The target is a bacterial CGGC domain-containing protein.

Target sequence: MAKIGLMRCEKNEVRCPLTGCLNSLKNVEQGFDRYEDAELVGVFTCRCPGEDAVDLAKILKSKGAEVIHWCTCAFARREDGKWVLGGGFCDHLDAILERVSREVQIPCVKGTAHLPQGYRPEVFE

Starting nanobody, numbered sequentially along the chain: QLQLVESGGGLVQAGGSMRLSCAASRNIIDYVMGWHRQAPGKQRELVAKIGKGLTHYADSVKGRFTISRDNTKNTVYLQMNSLKVEDTAVYYCAAFRFKTPREYWGQGTQVTVSS

Every structure and outcome here is a computed prediction, with nothing measured in a lab.

The binder's Gly51, in CDR2, only grazes the target's Glu36. If we put valine in place of Gly51, do we lose predicted affinity?

Result: Yes, predicted affinity falls sharply, and the starting design remains the incumbent, our best so far. The variant has no reliable docked position. Perhaps the loop needs glycine's small size or unusual backbone freedom.

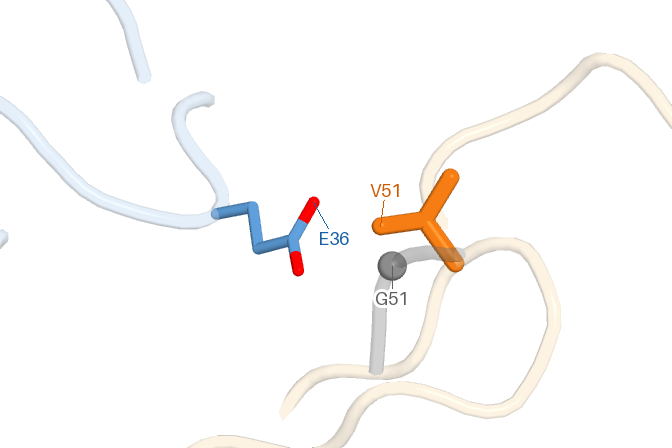
Valine in place of Gly51 near target Glu36, with the old residue gray, the new one orange and the target blue. Dashes in these pictures mark polar contacts in a single prediction; the discussion ignores those that don't recur across predictions.

The binder's Gly53, also in CDR2, hydrogen-bonds through its backbone to target Glu36. What does glutamate in place of Gly53 do to modelled affinity?

Result: It raises modelled affinity, and this variant becomes the incumbent. Glu53 keeps the backbone bond, while binder Lys42 gains one to target Gln117. The new side chain finds no partner, so the contacts do not clearly explain the gain.

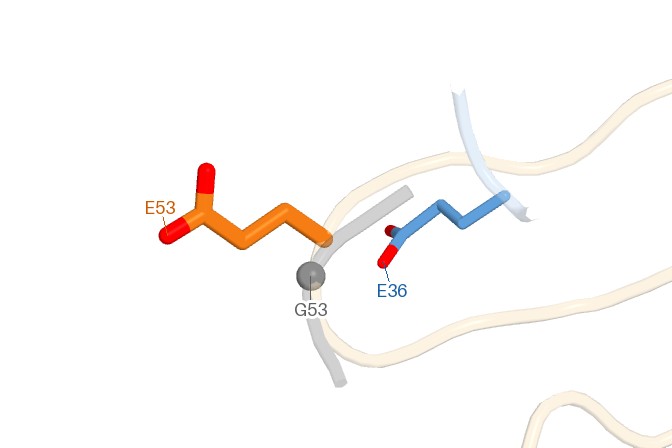
Glutamate in place of Gly53, with target Glu36.

The binder's Arg97, in CDR3, has no lasting contact with the target. Should we worry about tyrosine in place of Arg97?

Result: No, predicted binding is about the same, and the incumbent stays. Tyr97 makes no lasting contact either. Elsewhere, gains and losses may balance: binder Lys99 forms a salt bridge with target Glu66 and binder Phe96 meets target Tyr35, while binder Val32, Lys42 and Gln43 give up contacts.

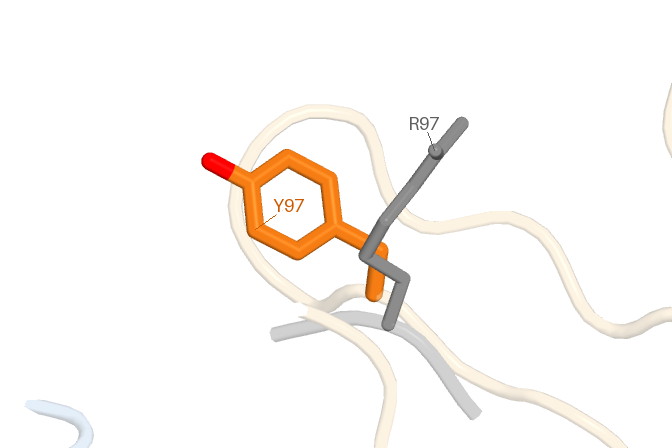
Tyrosine in place of Arg97, with no target residue near enough to draw.

The binder's Thr55, in CDR2, also lacks a steady partner. With serine in place of Thr55, is the nanobody expected to bind more or less avidly?

Result: Apparently neither; computed binding looks unchanged, so we keep the incumbent. Ser55 does not engage the target, suggesting that threonine's extra methyl group matters little. Binder Lys42 loses its bond to target Gln117 at no evident cost.

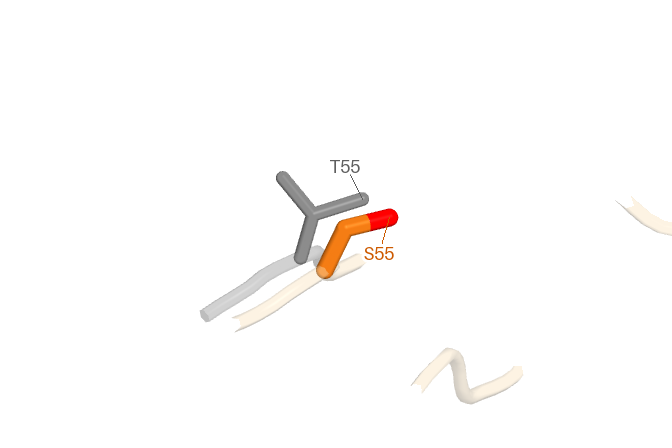
Serine in place of Thr55, with no target residue close enough to show.

In CDR1, the binder's Met33 makes no persistent target contact. If we put valine in place of Met33, does predicted affinity drop?

Result: No, predicted affinity is roughly kept, and the incumbent stands. Val33 is likewise unengaged. The hydrogen bonds from binder Lys42 and Gln43 to target Gln117 and Leu115 disappear, which suggests that these framework contacts are dispensable.

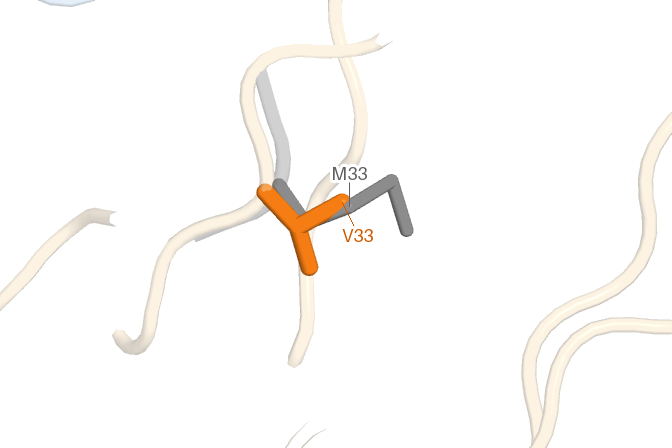
Valine in place of Met33, with no target residue within drawing range.

The binder's Lys49, in CDR2, hydrogen-bonds to the backbone of target Val28, Asp33 and Tyr35, and rests against Val28. What does leucine in place of Lys49 do to computed affinity?

Result: It lowers computed affinity greatly, and we keep lysine. No trustworthy complex emerges. Lysine's amino group can donate hydrogen bonds to several backbone carbonyls at once, whereas leucine's side chain donates none, so the replacement probably removes an anchor.

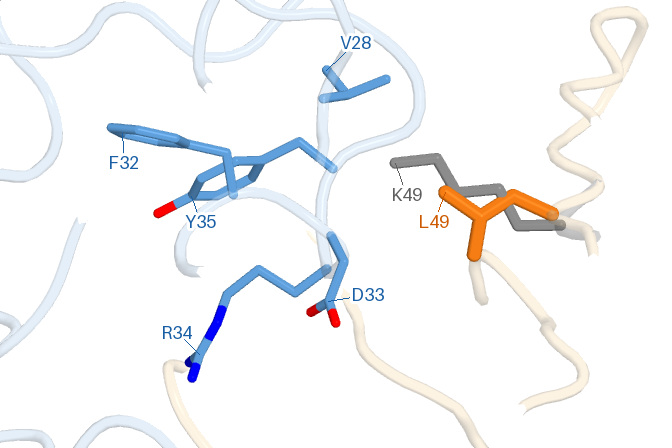
Leucine in place of Lys49, overlaid on the incumbent's pose, with target Val28, Phe32, Asp33, Arg34 and Tyr35.

The binder's Leu54, in CDR2, lies against target Glu36 and Asp37 and bonds to Glu36 through its backbone. Is lysine in place of Leu54 cause for concern?

Result: No, it seems to leave predicted binding alone, and the incumbent holds. Lys54 preserves those contacts and adds a salt bridge to Asp37, while the binder's Lys42 bond lapses. The new charge pair may only repay the cost of shedding water.

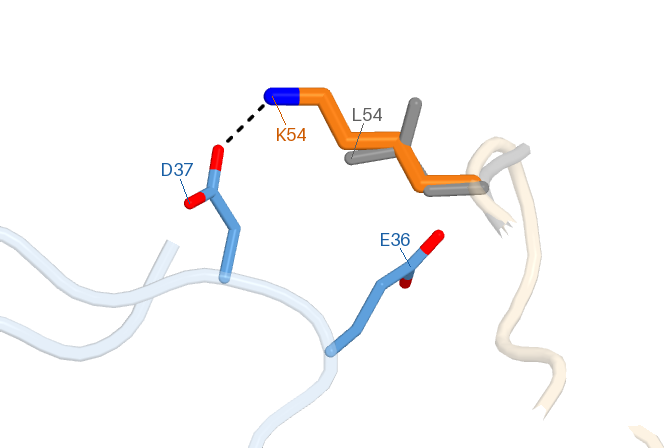
Lysine in place of Leu54, with target Glu36 and Asp37.

Consider again the binder's Gly51 and its faint contact with target Glu36. With arginine in place of Gly51, is modelled binding tighter or weaker?

Result: Far weaker, by prediction, so glycine stays. Arginine could in principle pair with the nearby acidic residues, but no convincing binding mode appears. Its bulk may outweigh any attraction between charges.

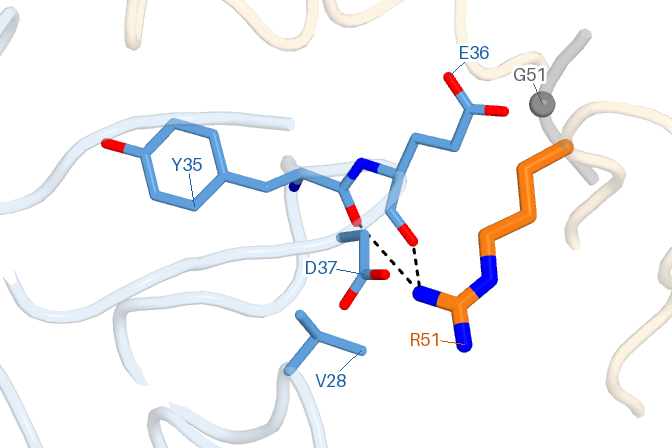
Arginine in place of Gly51, with target Val28, Tyr35, Glu36 and Asp37.

Asparagine can often adopt backbone shapes typical of glycine. If we put asparagine in place of the binder's Gly51, at the fringe of target Glu36, do we lose predicted affinity?

Result: Yes, predicted affinity falls steeply, and the incumbent is unchanged. The nanobody cannot be placed with any certainty. Even a modest polar side chain seems more than this position accommodates.

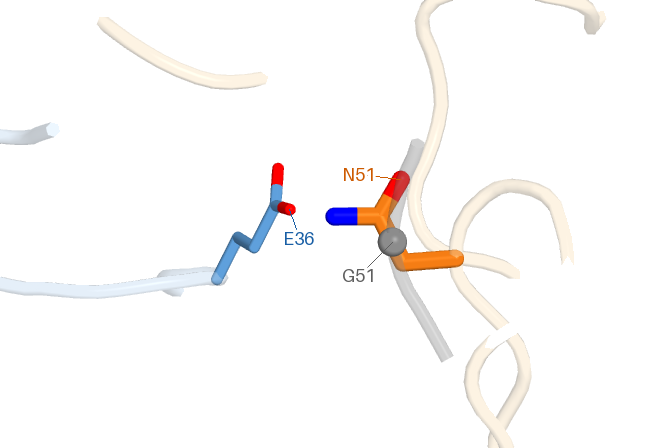
Asparagine in place of Gly51, with target Glu36.

Binder Gly51 brushes target Glu36, and binder Glu53 bonds to it through the backbone. What do leucine in place of Gly51 and aspartate in place of Glu53 together do to expected affinity?

Result: They lower expected affinity severely, and neither is kept. There is no dependable structure to inspect. Losing glycine would fit the earlier variants, but this pair cannot separate the two replacements.

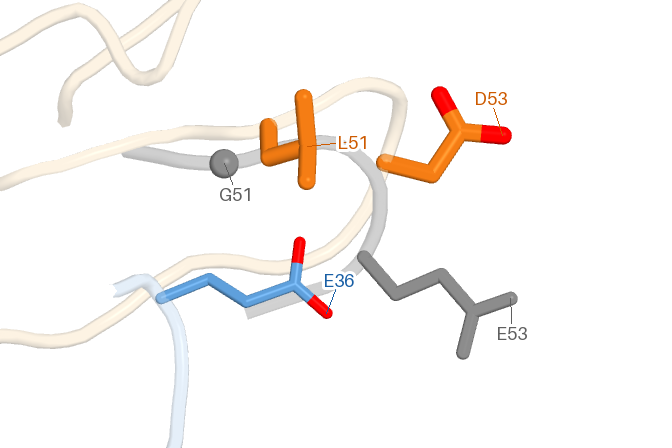
Leucine in place of Gly51 and aspartate in place of Glu53, with target Glu36.

In the incumbent, CDR2's His56 lightly touches target Asn27 and Val28. Should we fear that tryptophan in place of His56 might spoil predicted binding?

Result: Yes, binding is predicted to worsen greatly, so histidine remains. The variant settles into no reliable arrangement on the target. The larger ring may not fit, although the loss of histidine's polar character could also matter.

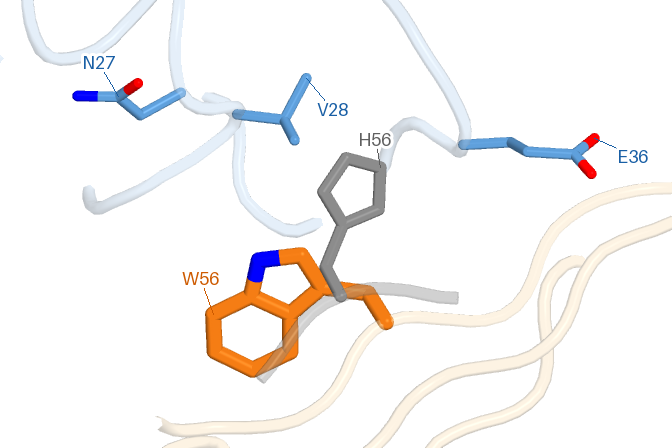
Tryptophan in place of His56, with target Asn27, Val28 and Glu36.

The binder's Val32, in CDR1, nestles against target Tyr35 and Glu36. With asparagine in place of Val32, does the modelled nanobody bind more or less avidly?

Result: Less avidly, the prediction says, and we keep valine. Asn32 still meets Glu36 and hydrogen-bonds to the backbone of target Arg34, but leaves Tyr35. Binder Pro101 reaches target Val109 and binder Arg102 pairs with target Glu125, while binder Leu54 leaves target Asp37 and the framework hydrogen bonds vanish. The added contacts apparently cannot make up for valine's compact nonpolar fit.

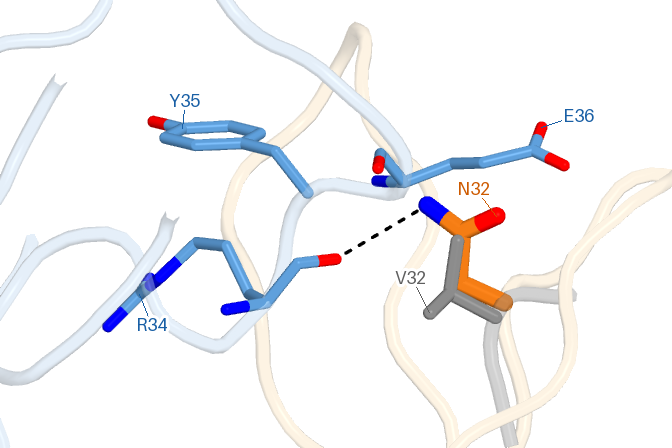
Asparagine in place of Val32, with target Arg34, Tyr35 and Glu36.

Binder Val32 sits against target Tyr35 and Glu36, and binder Glu53 has its backbone bond to Glu36. If we put isoleucine in place of Val32 and tyrosine in place of Glu53, do we lose computed affinity?

Result: Yes, computed affinity falls, and the incumbent stays. Both new residues reproduce the old contacts, which therefore do not explain the decline. Neither replacement can be blamed individually.

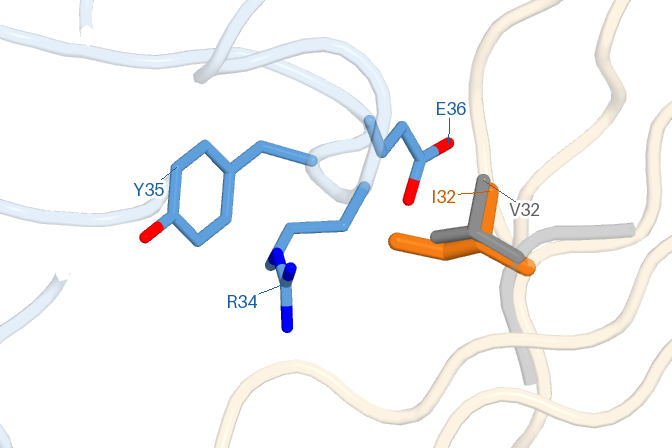
Isoleucine in place of Val32, with target Arg34, Tyr35 and Glu36.

In CDR3, the binder's Pro101 leans on target Pro107 and Val123 and makes a backbone hydrogen bond to target Arg34. What does leucine in place of Pro101 do to predicted affinity?

Result: It raises predicted affinity greatly, giving a new incumbent with Glu53 and Leu101. Leucine keeps the Pro107 and Val123 contacts but not the hydrogen bond, and binder Glu103 loses its salt bridge to Arg34. Meanwhile, binder Phe96 now meets target Tyr35, and binder Phe98 meets target Val67. Releasing proline's ring constraint plausibly lets the loop seat its hydrophobic side chains better.

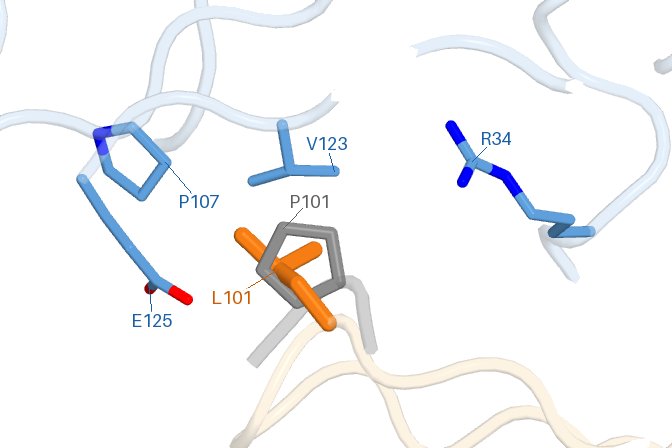
Leucine in place of Pro101, with target Arg34, Pro107, Val123 and Glu125.

Binder Leu101 now covers target Pro107 and Val123, while binder Thr55 still has no steady partner. Should we worry about serine in place of Thr55 together with methionine in place of Leu101?

Result: No, the pair is predicted to enhance binding, and both enter the incumbent. Met101 touches the same residues, and Ser55 stays unengaged. Binder Glu103 regains its bridge to target Arg34 and no longer sits near the like charge of target Asp33, while the binder's Lys42 bond goes. Serine alone is neutral in the earlier variant, which hints that flexible methionine fits better, though methionine is not tested alone.

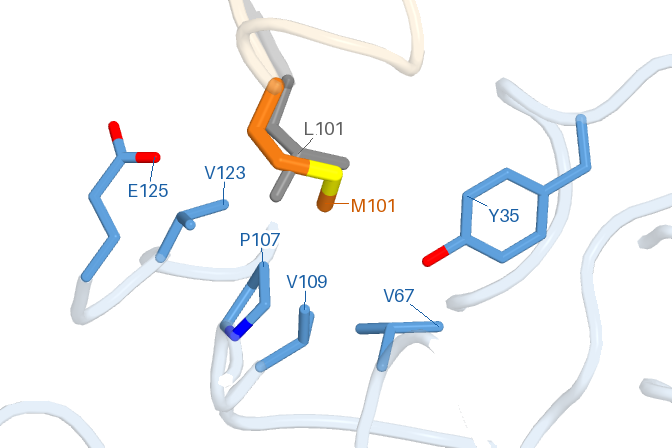
Methionine in place of Leu101, with target Tyr35, Val67, Pro107, Val109, Val123 and Glu125.

In this incumbent, binder Gly51 still just skims target Glu36. With asparagine in place of Gly51 here, is the nanobody predicted to bind more or less avidly?

Result: Much less avidly, by prediction, so the incumbent stands. This time there is a complex to read: Asn51 presses against Glu36 and hydrogen-bonds to it. However, binder Lys52 loses its backbone bond to Glu36, binder Val32 and Lys49 lose their packing against target Tyr35 and Val28, and binder Glu103 again nears target Asp33. The side chain seems to win its own contact by displacing its neighbours.

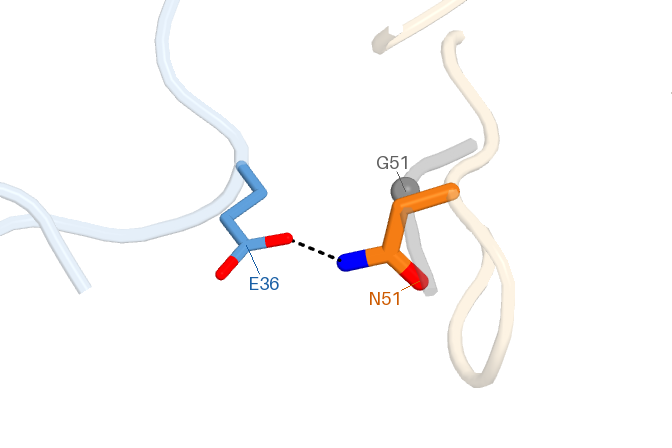
Asparagine in place of Gly51, shown beside target Glu36.

The binder's Glu103, in CDR3, lies against target Arg34 and forms salt bridges with it and with target Arg120. If we put threonine in place of Glu103, do we lose modelled affinity?

Result: Yes, modelled affinity falls a long way, and glutamate stays. Thr103 has no stable target contact, and binder Val32 slips off target Tyr35. Short and uncharged, threonine presumably cannot hold either arginine.

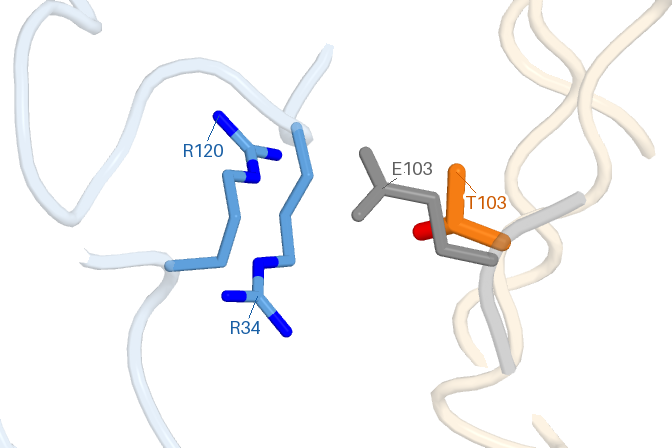
Threonine in place of Glu103, with target Arg34 and Arg120.

The best design overall carries glutamate in place of Gly53, serine in place of Thr55 and methionine in place of Pro101. Its predicted binding is far better than the starting design's, and its interface is modelled with confidence.

Final sequence: QLQLVESGGGLVQAGGSMRLSCAASRNIIDYVMGWHRQAPGKQRELVAKIGKELSHYADSVKGRFTISRDNTKNTVYLQMNSLKVEDTAVYYCAAFRFKTMREYWGQGTQVTVSS

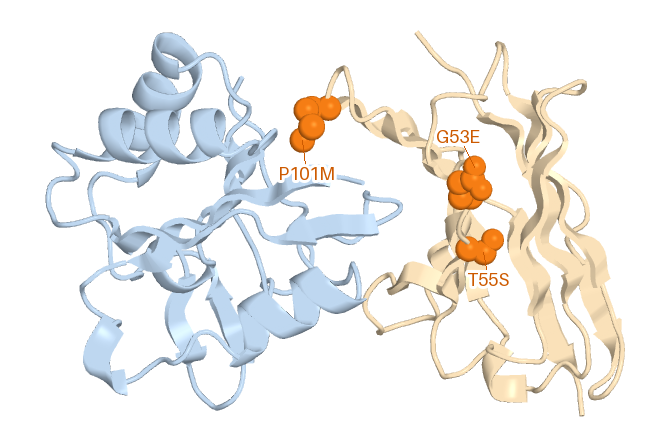
The whole final complex, with the target pale blue, the binder pale orange and the side chains that differ from the start as orange spheres.

So what does this target want from a binder? In CDR2, the predictions favor Lys49 bonding to the target's backbone at Val28, Asp33 and Tyr35, and a loop whose backbone at positions 52 to 54 holds target Glu36. They favor glycine at binder position 51, where every variant with a side chain fares far worse, and glutamate over glycine at 53. Position 54 accepts leucine or lysine.

In CDR3, they favor a flexible hydrophobic residue at 101, against target Pro107 and Val123, and an acidic one at 103, facing target Arg34 and Arg120. Binder Phe96, Phe98 and the framework's Trp105 supply aromatic packing, though no variant tests them. In CDR1, compact Val32 appears to suit target Tyr35 and Glu36.

The predictions argue against leucine at binder position 49, tryptophan at 56, asparagine at 32 and threonine at 103, while the single replacements at 33, 55 and 97, which lack steady contacts, change little. An added hydrogen bond or salt bridge is no guarantee of better predicted binding, especially when existing contacts are lost in making it.